# Reading the interface between a minibinder and elongation factor Tu

The target is bacterial elongation factor Tu.

Target sequence: MSSDIININAKLTLYTKENGGRETGIGTGYRPNHVMEYLPNSTDFPTTYIGQIDFEKDRIYPGETENVKIMFLRHQNIEELLKKGRIWWIHEGTRKIGEAEVLEILSE

Starting minibinder: SEERRRQNIEVFRDVAELVRDMKEKLSEEEFQRLLRELAPGLEGYDPEANRAVLKRKKKKFEALV

Backbone model:
Amino acid sequence: MSSDIININAKLTLYTKENGGRETGIGTGYRPNHVMEYLPNSTDFPTTYIGQIDFEKDRIYPGETENVKIMFLRHQNIEELLKKGRIWWIHEGTRKIGEAEVLEILSE
Amino acid sequence: SEERRRQNIEVFRDVAELVRDMKEKLSEEEFQRLLRELAPGLEGYDPEANRAVLKRKKKKFEALV
């Protein structure tokens, strides 16, 4: 059960609406597409990963940076990519709306 | 609220179960599509909406097997 989920603490930054981000804030349980790398010279949609974002605040708004917990699924081959300091991007479909940085891997 | 937060965590455990079950049954292309489609693009705040998405996607992808 718990072995199916990798927990991390991350620094999440949502871009402002002006910089292409969302118009509204997110609530806990937000489950965007996580993009770890982009393929140069490819029109294919990049490999995405599922991770649900968990936090206690009511909302995180565009332009804010907050420490959050992110739950990733082990069964998507993401484990080797999750290292302290790694930066990746947050998408809604093809739209990049933010970025995140691994702060720590929780041993749980 | 605390209850909504707890319910959203429970939805994610159900998502994890579906992904685990389907990984071995779907082609790589179908599996990647499942992962993309399980990210509903909503605020993620409404666990009832998340459960509805999960129910629809489970039915859709089970039909491919």

However plausible they look, the structures and binding effects described here are computed predictions, not measurements.

## Helix 1 and the binder's loop

What does Phe12Ser do in the binder's first helix? It is predicted to weaken binding, so the starting design remains the current lead. Phe12 nestles among the target's Ile5, Arg31, Gln52, Met71 and Leu73. The serine variant cannot be placed reliably on the target, so its contacts are unknown, but a small polar side chain is probably a poor substitute for a ring that covers so much surface.

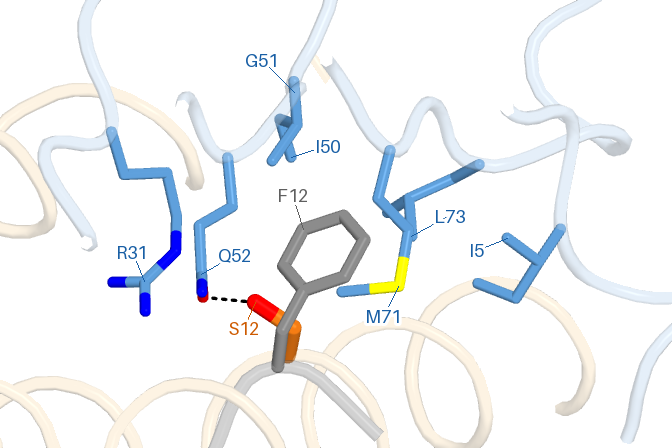
Phe12Ser, with the old side chain in gray, the new one in orange, and target residues including Ile5, Met71 and Leu73 in blue. Only one of the repeated predictions is pictured each time, with dashes for its possible hydrogen bonds; only those that persist from model to model count as bonds in the text.

What about reversing a charge on the same helix with Arg20Glu? The mutation is predicted to be tolerated, though with no gain it is not kept. Arg20 forms a salt bridge with the target's Asp4 and leans against His75. Glutamate still reaches His75 but puts a negative charge beside Asp4. That this makes so little difference suggests the salt bridge contributes little.

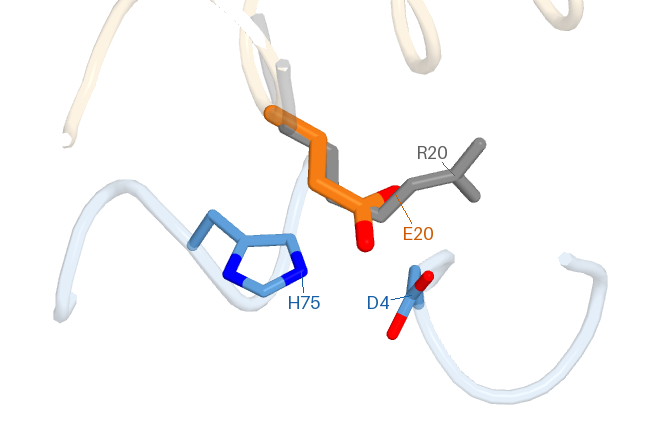
Arg20Glu beside the target's Asp4 and His75.

How does Lys23Tyr fare, one turn further along? Predicted affinity falls, and lysine stays. Lys23 lies against His75 in a target loop, whereas tyrosine only grazes it. Although the binder's Tyr45 picks up a contact with target Ile26, the stiff ring at position 23 seems to suit His75 less well than a flexible lysine does.

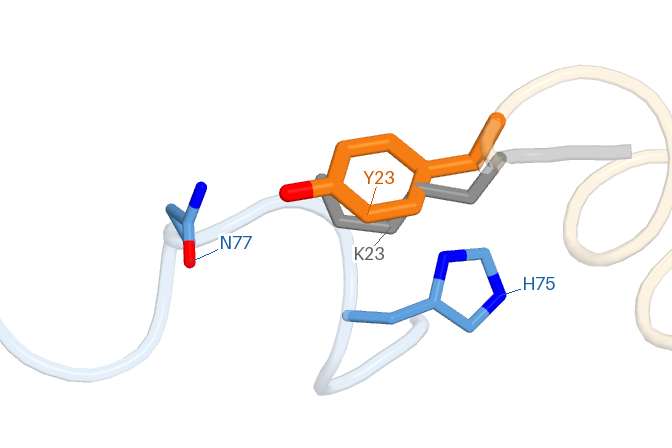
Lys23Tyr with the target's His75 and Asn77.

Does a larger ring in the binder's loop, Tyr45Trp, change anything? Predicted binding stays about level, and the current lead is unchanged. Tyrosine rests on the target's Gly27, while tryptophan also spreads over Ile26, Gly29 and Tyr30. Helix 1 gains some packing too, but its Asn8 loses a hydrogen bond to the backbone of target Thr28. The gains and the loss may cancel.

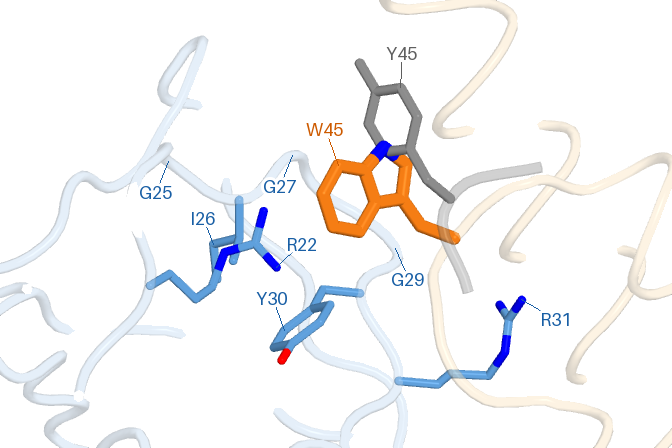
Tyr45Trp near target Ile26, Gly27, Gly29 and Tyr30, with the old binder laid onto the new pose.

What happens when Ile9Gly removes a side chain from helix 1? The mutation is predicted to be damaging and is dropped. Ile9 makes a hydrophobic contact with Met71 on a target strand, and glycine is left with just a faint touch on the target's Gln52. Lost packing is a likely cause, and glycine's flexibility may also loosen the helix.

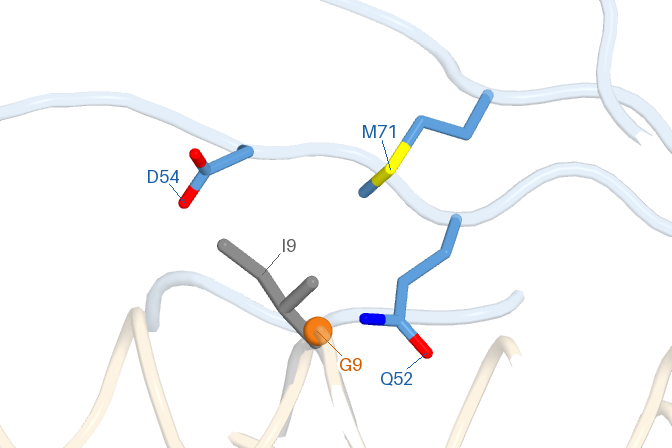
Ile9Gly with the target's Gln52, Asp54 and Met71.

## The loop and its flanking helices

What comes of pairing Pro40Lys in helix 2 with Tyr45Asp in the loop? Predicted affinity rises sharply, and both mutations enter the current lead. Pro40 sits against the target's Arg31, but lysine finds no lasting partner. Asp45 gives up tyrosine's contact with target Gly27 and only brushes Thr28.

The gains appear on helix 1, where Phe12, Arg13 and Val15 now meet the target's Gly51, Ile5 and Leu73, respectively, although binder Asn8 lets go of target Thr28 and Gly29. Replacing a proline may relax helix 2 and let the binder settle differently, but this trial cannot assign the credit to either mutation.

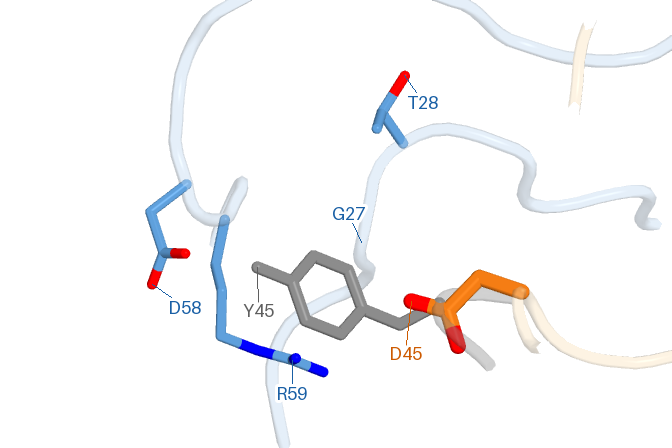
Tyr45Asp with the target's Gly27, Thr28, Asp58 and Arg59.

How does the new lead respond to Gly44Ser in the loop together with Asn50Gln in helix 3? The pair is predicted to weaken binding, and neither is kept. Both positions hydrogen-bond to the target's Arg31 before and after, position 44 through its backbone, and glutamine even adds packing there. The contacts do not explain the decline, and either mutation could be responsible.

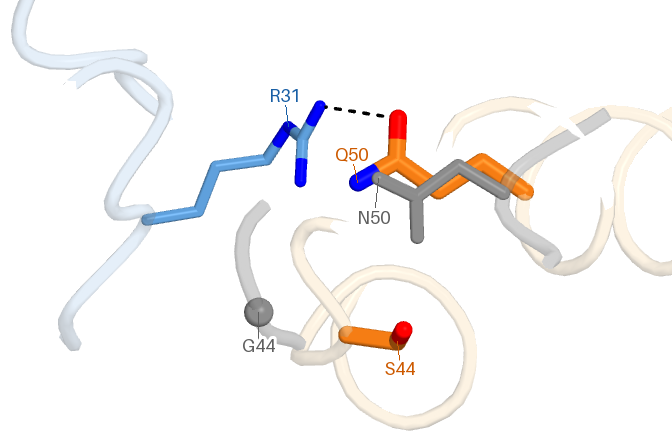
Asn50Gln and Gly44Ser around the target's Arg31.

## Along helix 1

What does an added hydroxyl do in Phe12Tyr? Predicted affinity falls steeply, so phenylalanine stays. Tyrosine keeps most of the ring's neighbours, loses target Gly51 and forms a hydrogen bond to the backbone of Met71. Meanwhile the binder's Ile9, Arg13 and Val15 lose their packing against the target. Making room for the hydroxyl probably unseats the rest of the helix, costing more than the hydrogen bond returns.

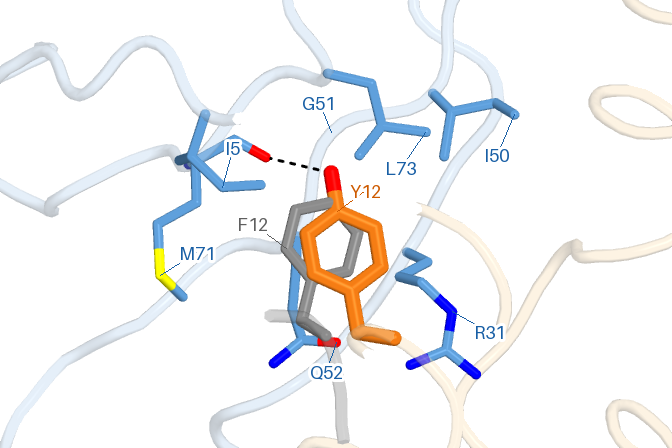
Phe12Tyr among target residues including Ile50, Gly51, Gln52 and Met71.

Does the charge reversal Glu17Arg matter? It is predicted to be tolerated, with no advantage, and is not carried forward. A positive charge near the target's Asp4 could in principle form a salt bridge, but both glutamate and arginine hardly reach it. The position seems too peripheral for its charge to count.

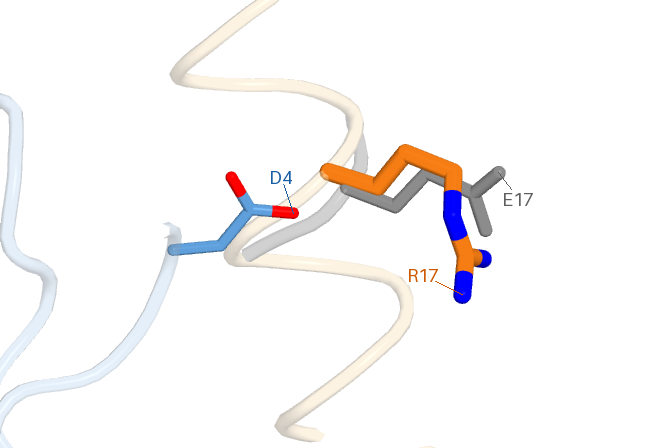
Glu17Arg near the target's Asp4.

What about swapping one isomer for another with Ile9Leu? This is predicted to be damaging, and isoleucine is retained. Both side chains lie against the target's Met71, so the contacts offer no clear explanation. Taken with the glycine trial, the result suggests that isoleucine's particular branching matters as well as its hydrophobic bulk.

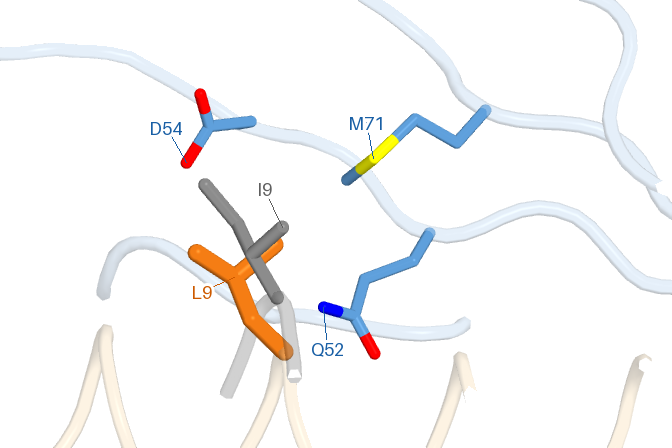
Ile9Leu beside the target's Met71, Gln52 and Asp54.

How does Arg5Asn play out near the start of the helix? It is predicted to weaken binding greatly and is set aside. Arg5 forms salt bridges with the target's Asp54 and Glu56. Short, neutral asparagine keeps only the contact with target Thr28, and the backbone of binder Asn8 loses its hydrogen bond to target Gln52. Unlike the charge pairing at position 20, this one appears to be an anchor.

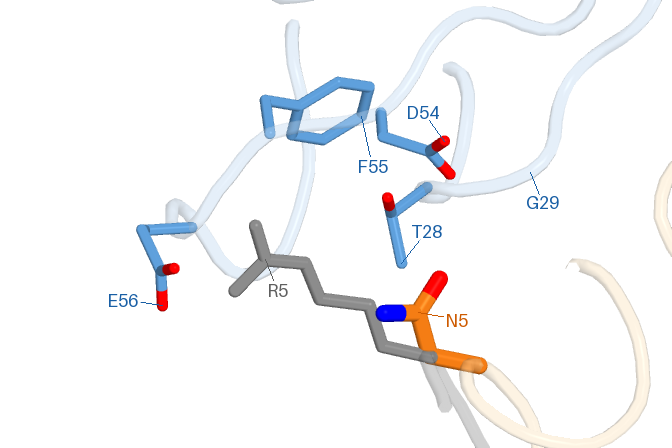
Arg5Asn with target residues including Thr28, Asp54 and Glu56.

## The face formed by helices 1 and 2

What does Leu35Tyr bring to helix 2? Predicted affinity drops a long way, and leucine stays. Leu35 touches the target's Ile50 and Gln76, and tyrosine keeps those contacts while adding a hydrogen bond to Gln76. The contacts alone do not account for the loss. The larger ring may fit awkwardly, or its hydroxyl may pay too much to shed water.

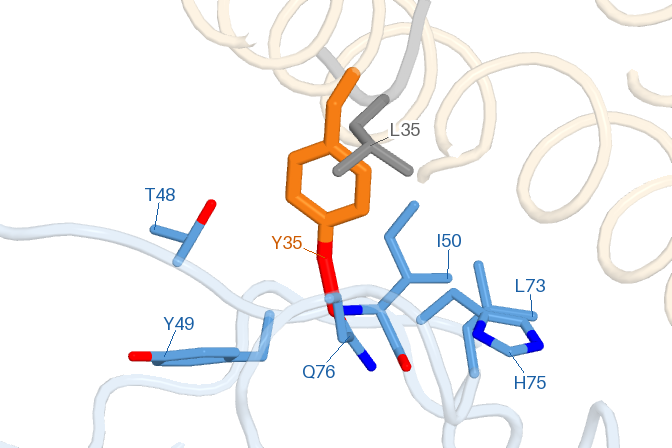
Leu35Tyr among target residues including Ile50 and Gln76.

And if Lys23Asn in helix 1 is combined with Leu42Lys in helix 2? The combination is predicted to be severely damaging, so the current lead stands. Asparagine scarcely reaches the target's His75. Leu42 lies against target Arg31 and hydrogen-bonds to it through the backbone, whereas lysine contacts Glu92 instead. The binder's Gly44 also loses its backbone bond to Arg31. Both sites give something up, so the blame cannot be placed on one.

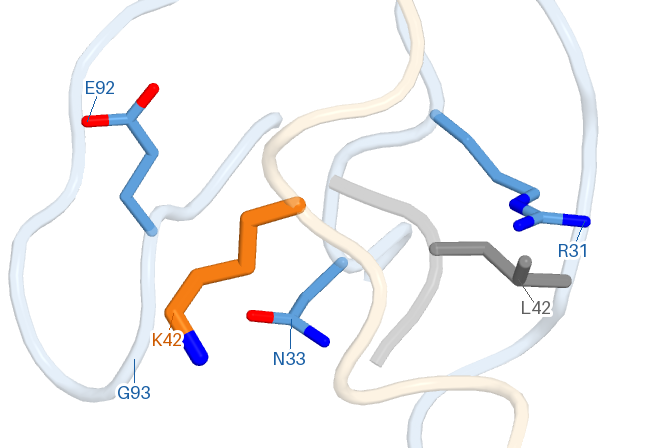
Leu42Lys with target Arg31, Asn33, Glu92 and Gly93, the old binder laid onto the new pose.

How does a hydrophobic side chain do in Lys23Leu? It is predicted to weaken binding and is not kept. Leucine still rests on the target's His75, and binder Asn8 gains contacts with target Thr28, Gly29 and Arg31, so lost contact is not an evident cause. Every replacement tried for Lys23 removes its positive charge and long, flexible chain, and either property might matter.

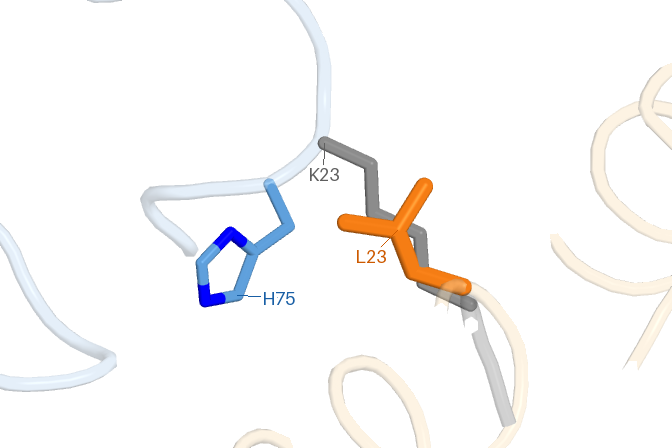
Lys23Leu next to the target's His75.

What follows from Phe12Val in helix 1 plus Leu38Phe in helix 2? Predicted affinity falls heavily, and both are discarded. Of the broad target patch beneath Phe12, valine reaches only Gln52 and Met71. Leu38 just skims target Ile50, and its replacement makes no consistent contact. The binder shifts, with its Arg13, Ala16 and Gly44 all losing interactions. Losing the ring at position 12 would fit the earlier trials as a cause, but Leu38Phe may contribute.

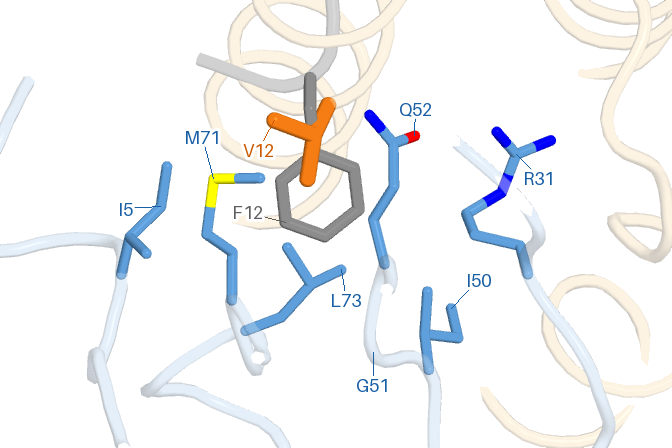
Phe12Val among target residues including Ile5, Gln52, Met71 and Leu73.

What is the effect of a longer side chain in Ala16Gln? The mutation is predicted to be highly damaging, so alanine remains. Ala16, on helix 1, sits close against the target's Asp4 and Ile5, while glutamine reaches Ile5 and Leu73. Some contacts form elsewhere, but the binder's Arg5 loses its salt bridge to target Glu56, Asn8 its bond to Gln52, and Ile9 its contact with Met71. The extra bulk probably levers the helix out of position.

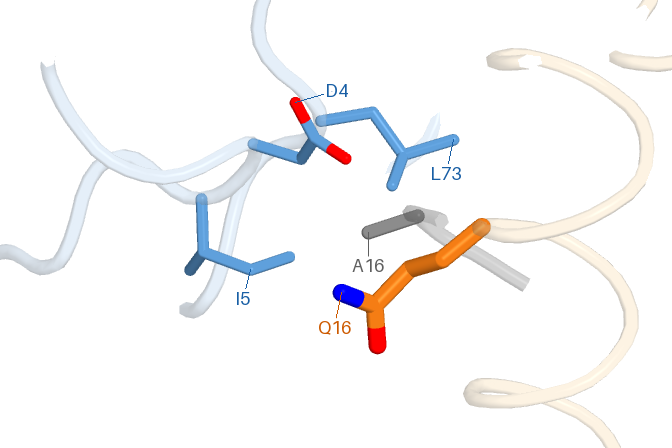
Ala16Gln with the target's Asp4, Ile5 and Leu73.

What does Leu18Phe do, two residues further along? It is predicted to be advantageous and joins the current lead. Neither leucine nor phenylalanine makes sustained contact with the target, so the interface does not explain the gain. One possibility is that the ring improves packing within the binder and steadies its helices.

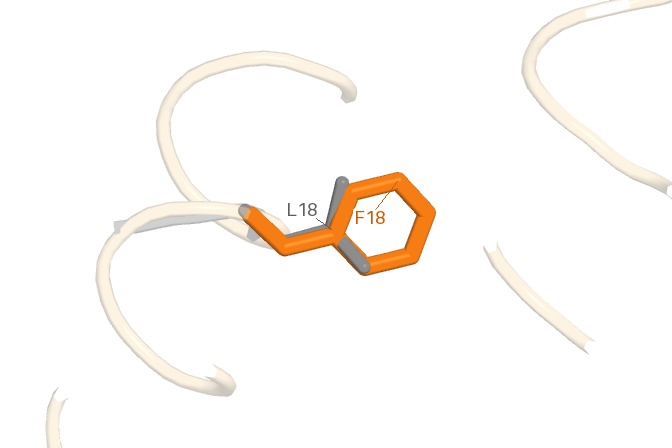
Leu18Phe, with no target residue close enough to be drawn.

## Helix 2, the loop and helix 3

How does Leu35Tyr behave alongside the loop mutation Glu43His? Together they are predicted to weaken binding markedly, and neither is adopted. Leu35 here touches the target's Gln76, while tyrosine packs against and hydrogen-bonds to both Gln76 and Ile50, bonding the latter at its backbone. Position 43 only brushes target Arg31 either way, and binder Arg5 loses packing with target Glu56. Tyrosine's poor showing alone makes it the likelier cause, though histidine is not cleared.

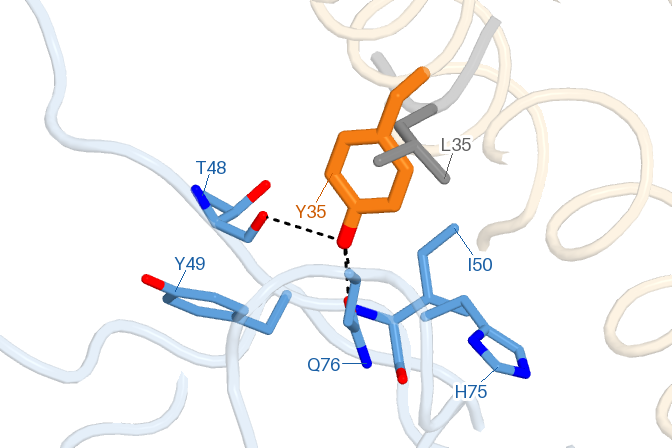
Leu35Tyr with target residues including Thr48, Ile50 and Gln76.

What happens when Asn50Ala trims a side chain on helix 3? It is predicted to strengthen binding substantially, and the variant becomes the current lead. Both asparagine and alanine make only glancing contact with the target's Arg31. Elsewhere, binder Asn8 gains a hydrogen bond to that arginine, and binder Glu43 settles against target Glu92 and bonds to the backbone of Gly93. Alanine may stabilize the helix or leave room for the loop and Arg31 to fit together, which would also be consistent with the decline in the paired glutamine trial.

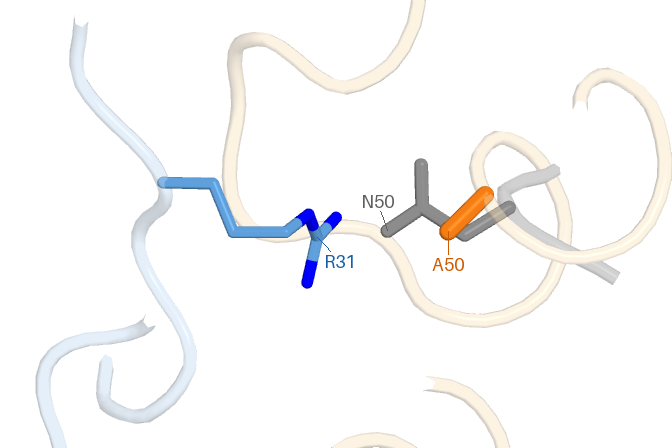
Asn50Ala near the target's Arg31.

## The interface as a whole

The best design overall carries Leu18Phe, Pro40Lys, Tyr45Asp and Asn50Ala. Its interface is modelled with confidence, and it is predicted to bind far better than the starting design.

Final sequence: SEERRRQNIEVFRDVAEFVRDMKEKLSEEEFQRLLRELAKGLEGDDPEAARAVLKRKKKKFEALV

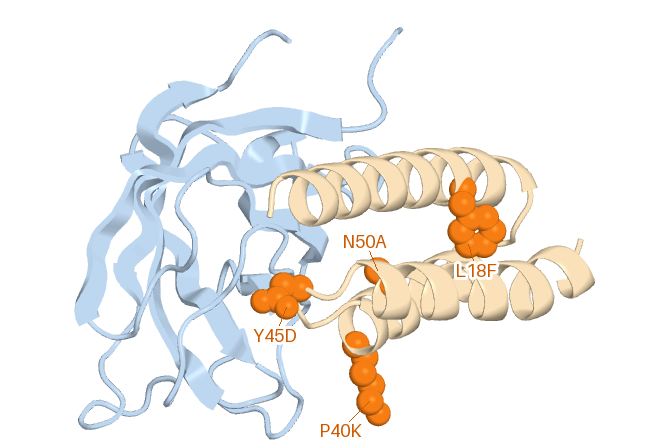
The final complex, with the target in pale blue, the binder in pale orange and the side chains that differ from the start as orange spheres.

The predictions favor a binder anchored by helix 1. Position 12 does best with phenylalanine, spread over the largely hydrophobic patch around the target's Ile5, Ile50, Met71 and Leu73. Position 5 suits an arginine that can reach target Asp54 and Glu56. Isoleucine is preferred at position 9 against target Met71, a small alanine at 16 against Asp4 and Ile5, and lysine at 23 beside His75. Charge appears to matter much less at binder positions 17 and 20.

Beyond that face, the predictions favor leucine at 35 beside target Gln76, and a backbone that hydrogen-bonds to target Arg31 through binder Leu42, Gly44 and Asp46. They also reward Phe18, Ala50 and the pairing of Lys40 with Asp45, which may work largely by shaping the binder, although Asp45 does meet target Gly27 and Tyr30 in the final model.

The changes to avoid are shrinking the side chains at positions 5, 9 and 12, crowding position 16, and putting tyrosine at 12 or 35. Against this target, an extra hydrogen bond is not predicted to make up for a side chain that fits less well.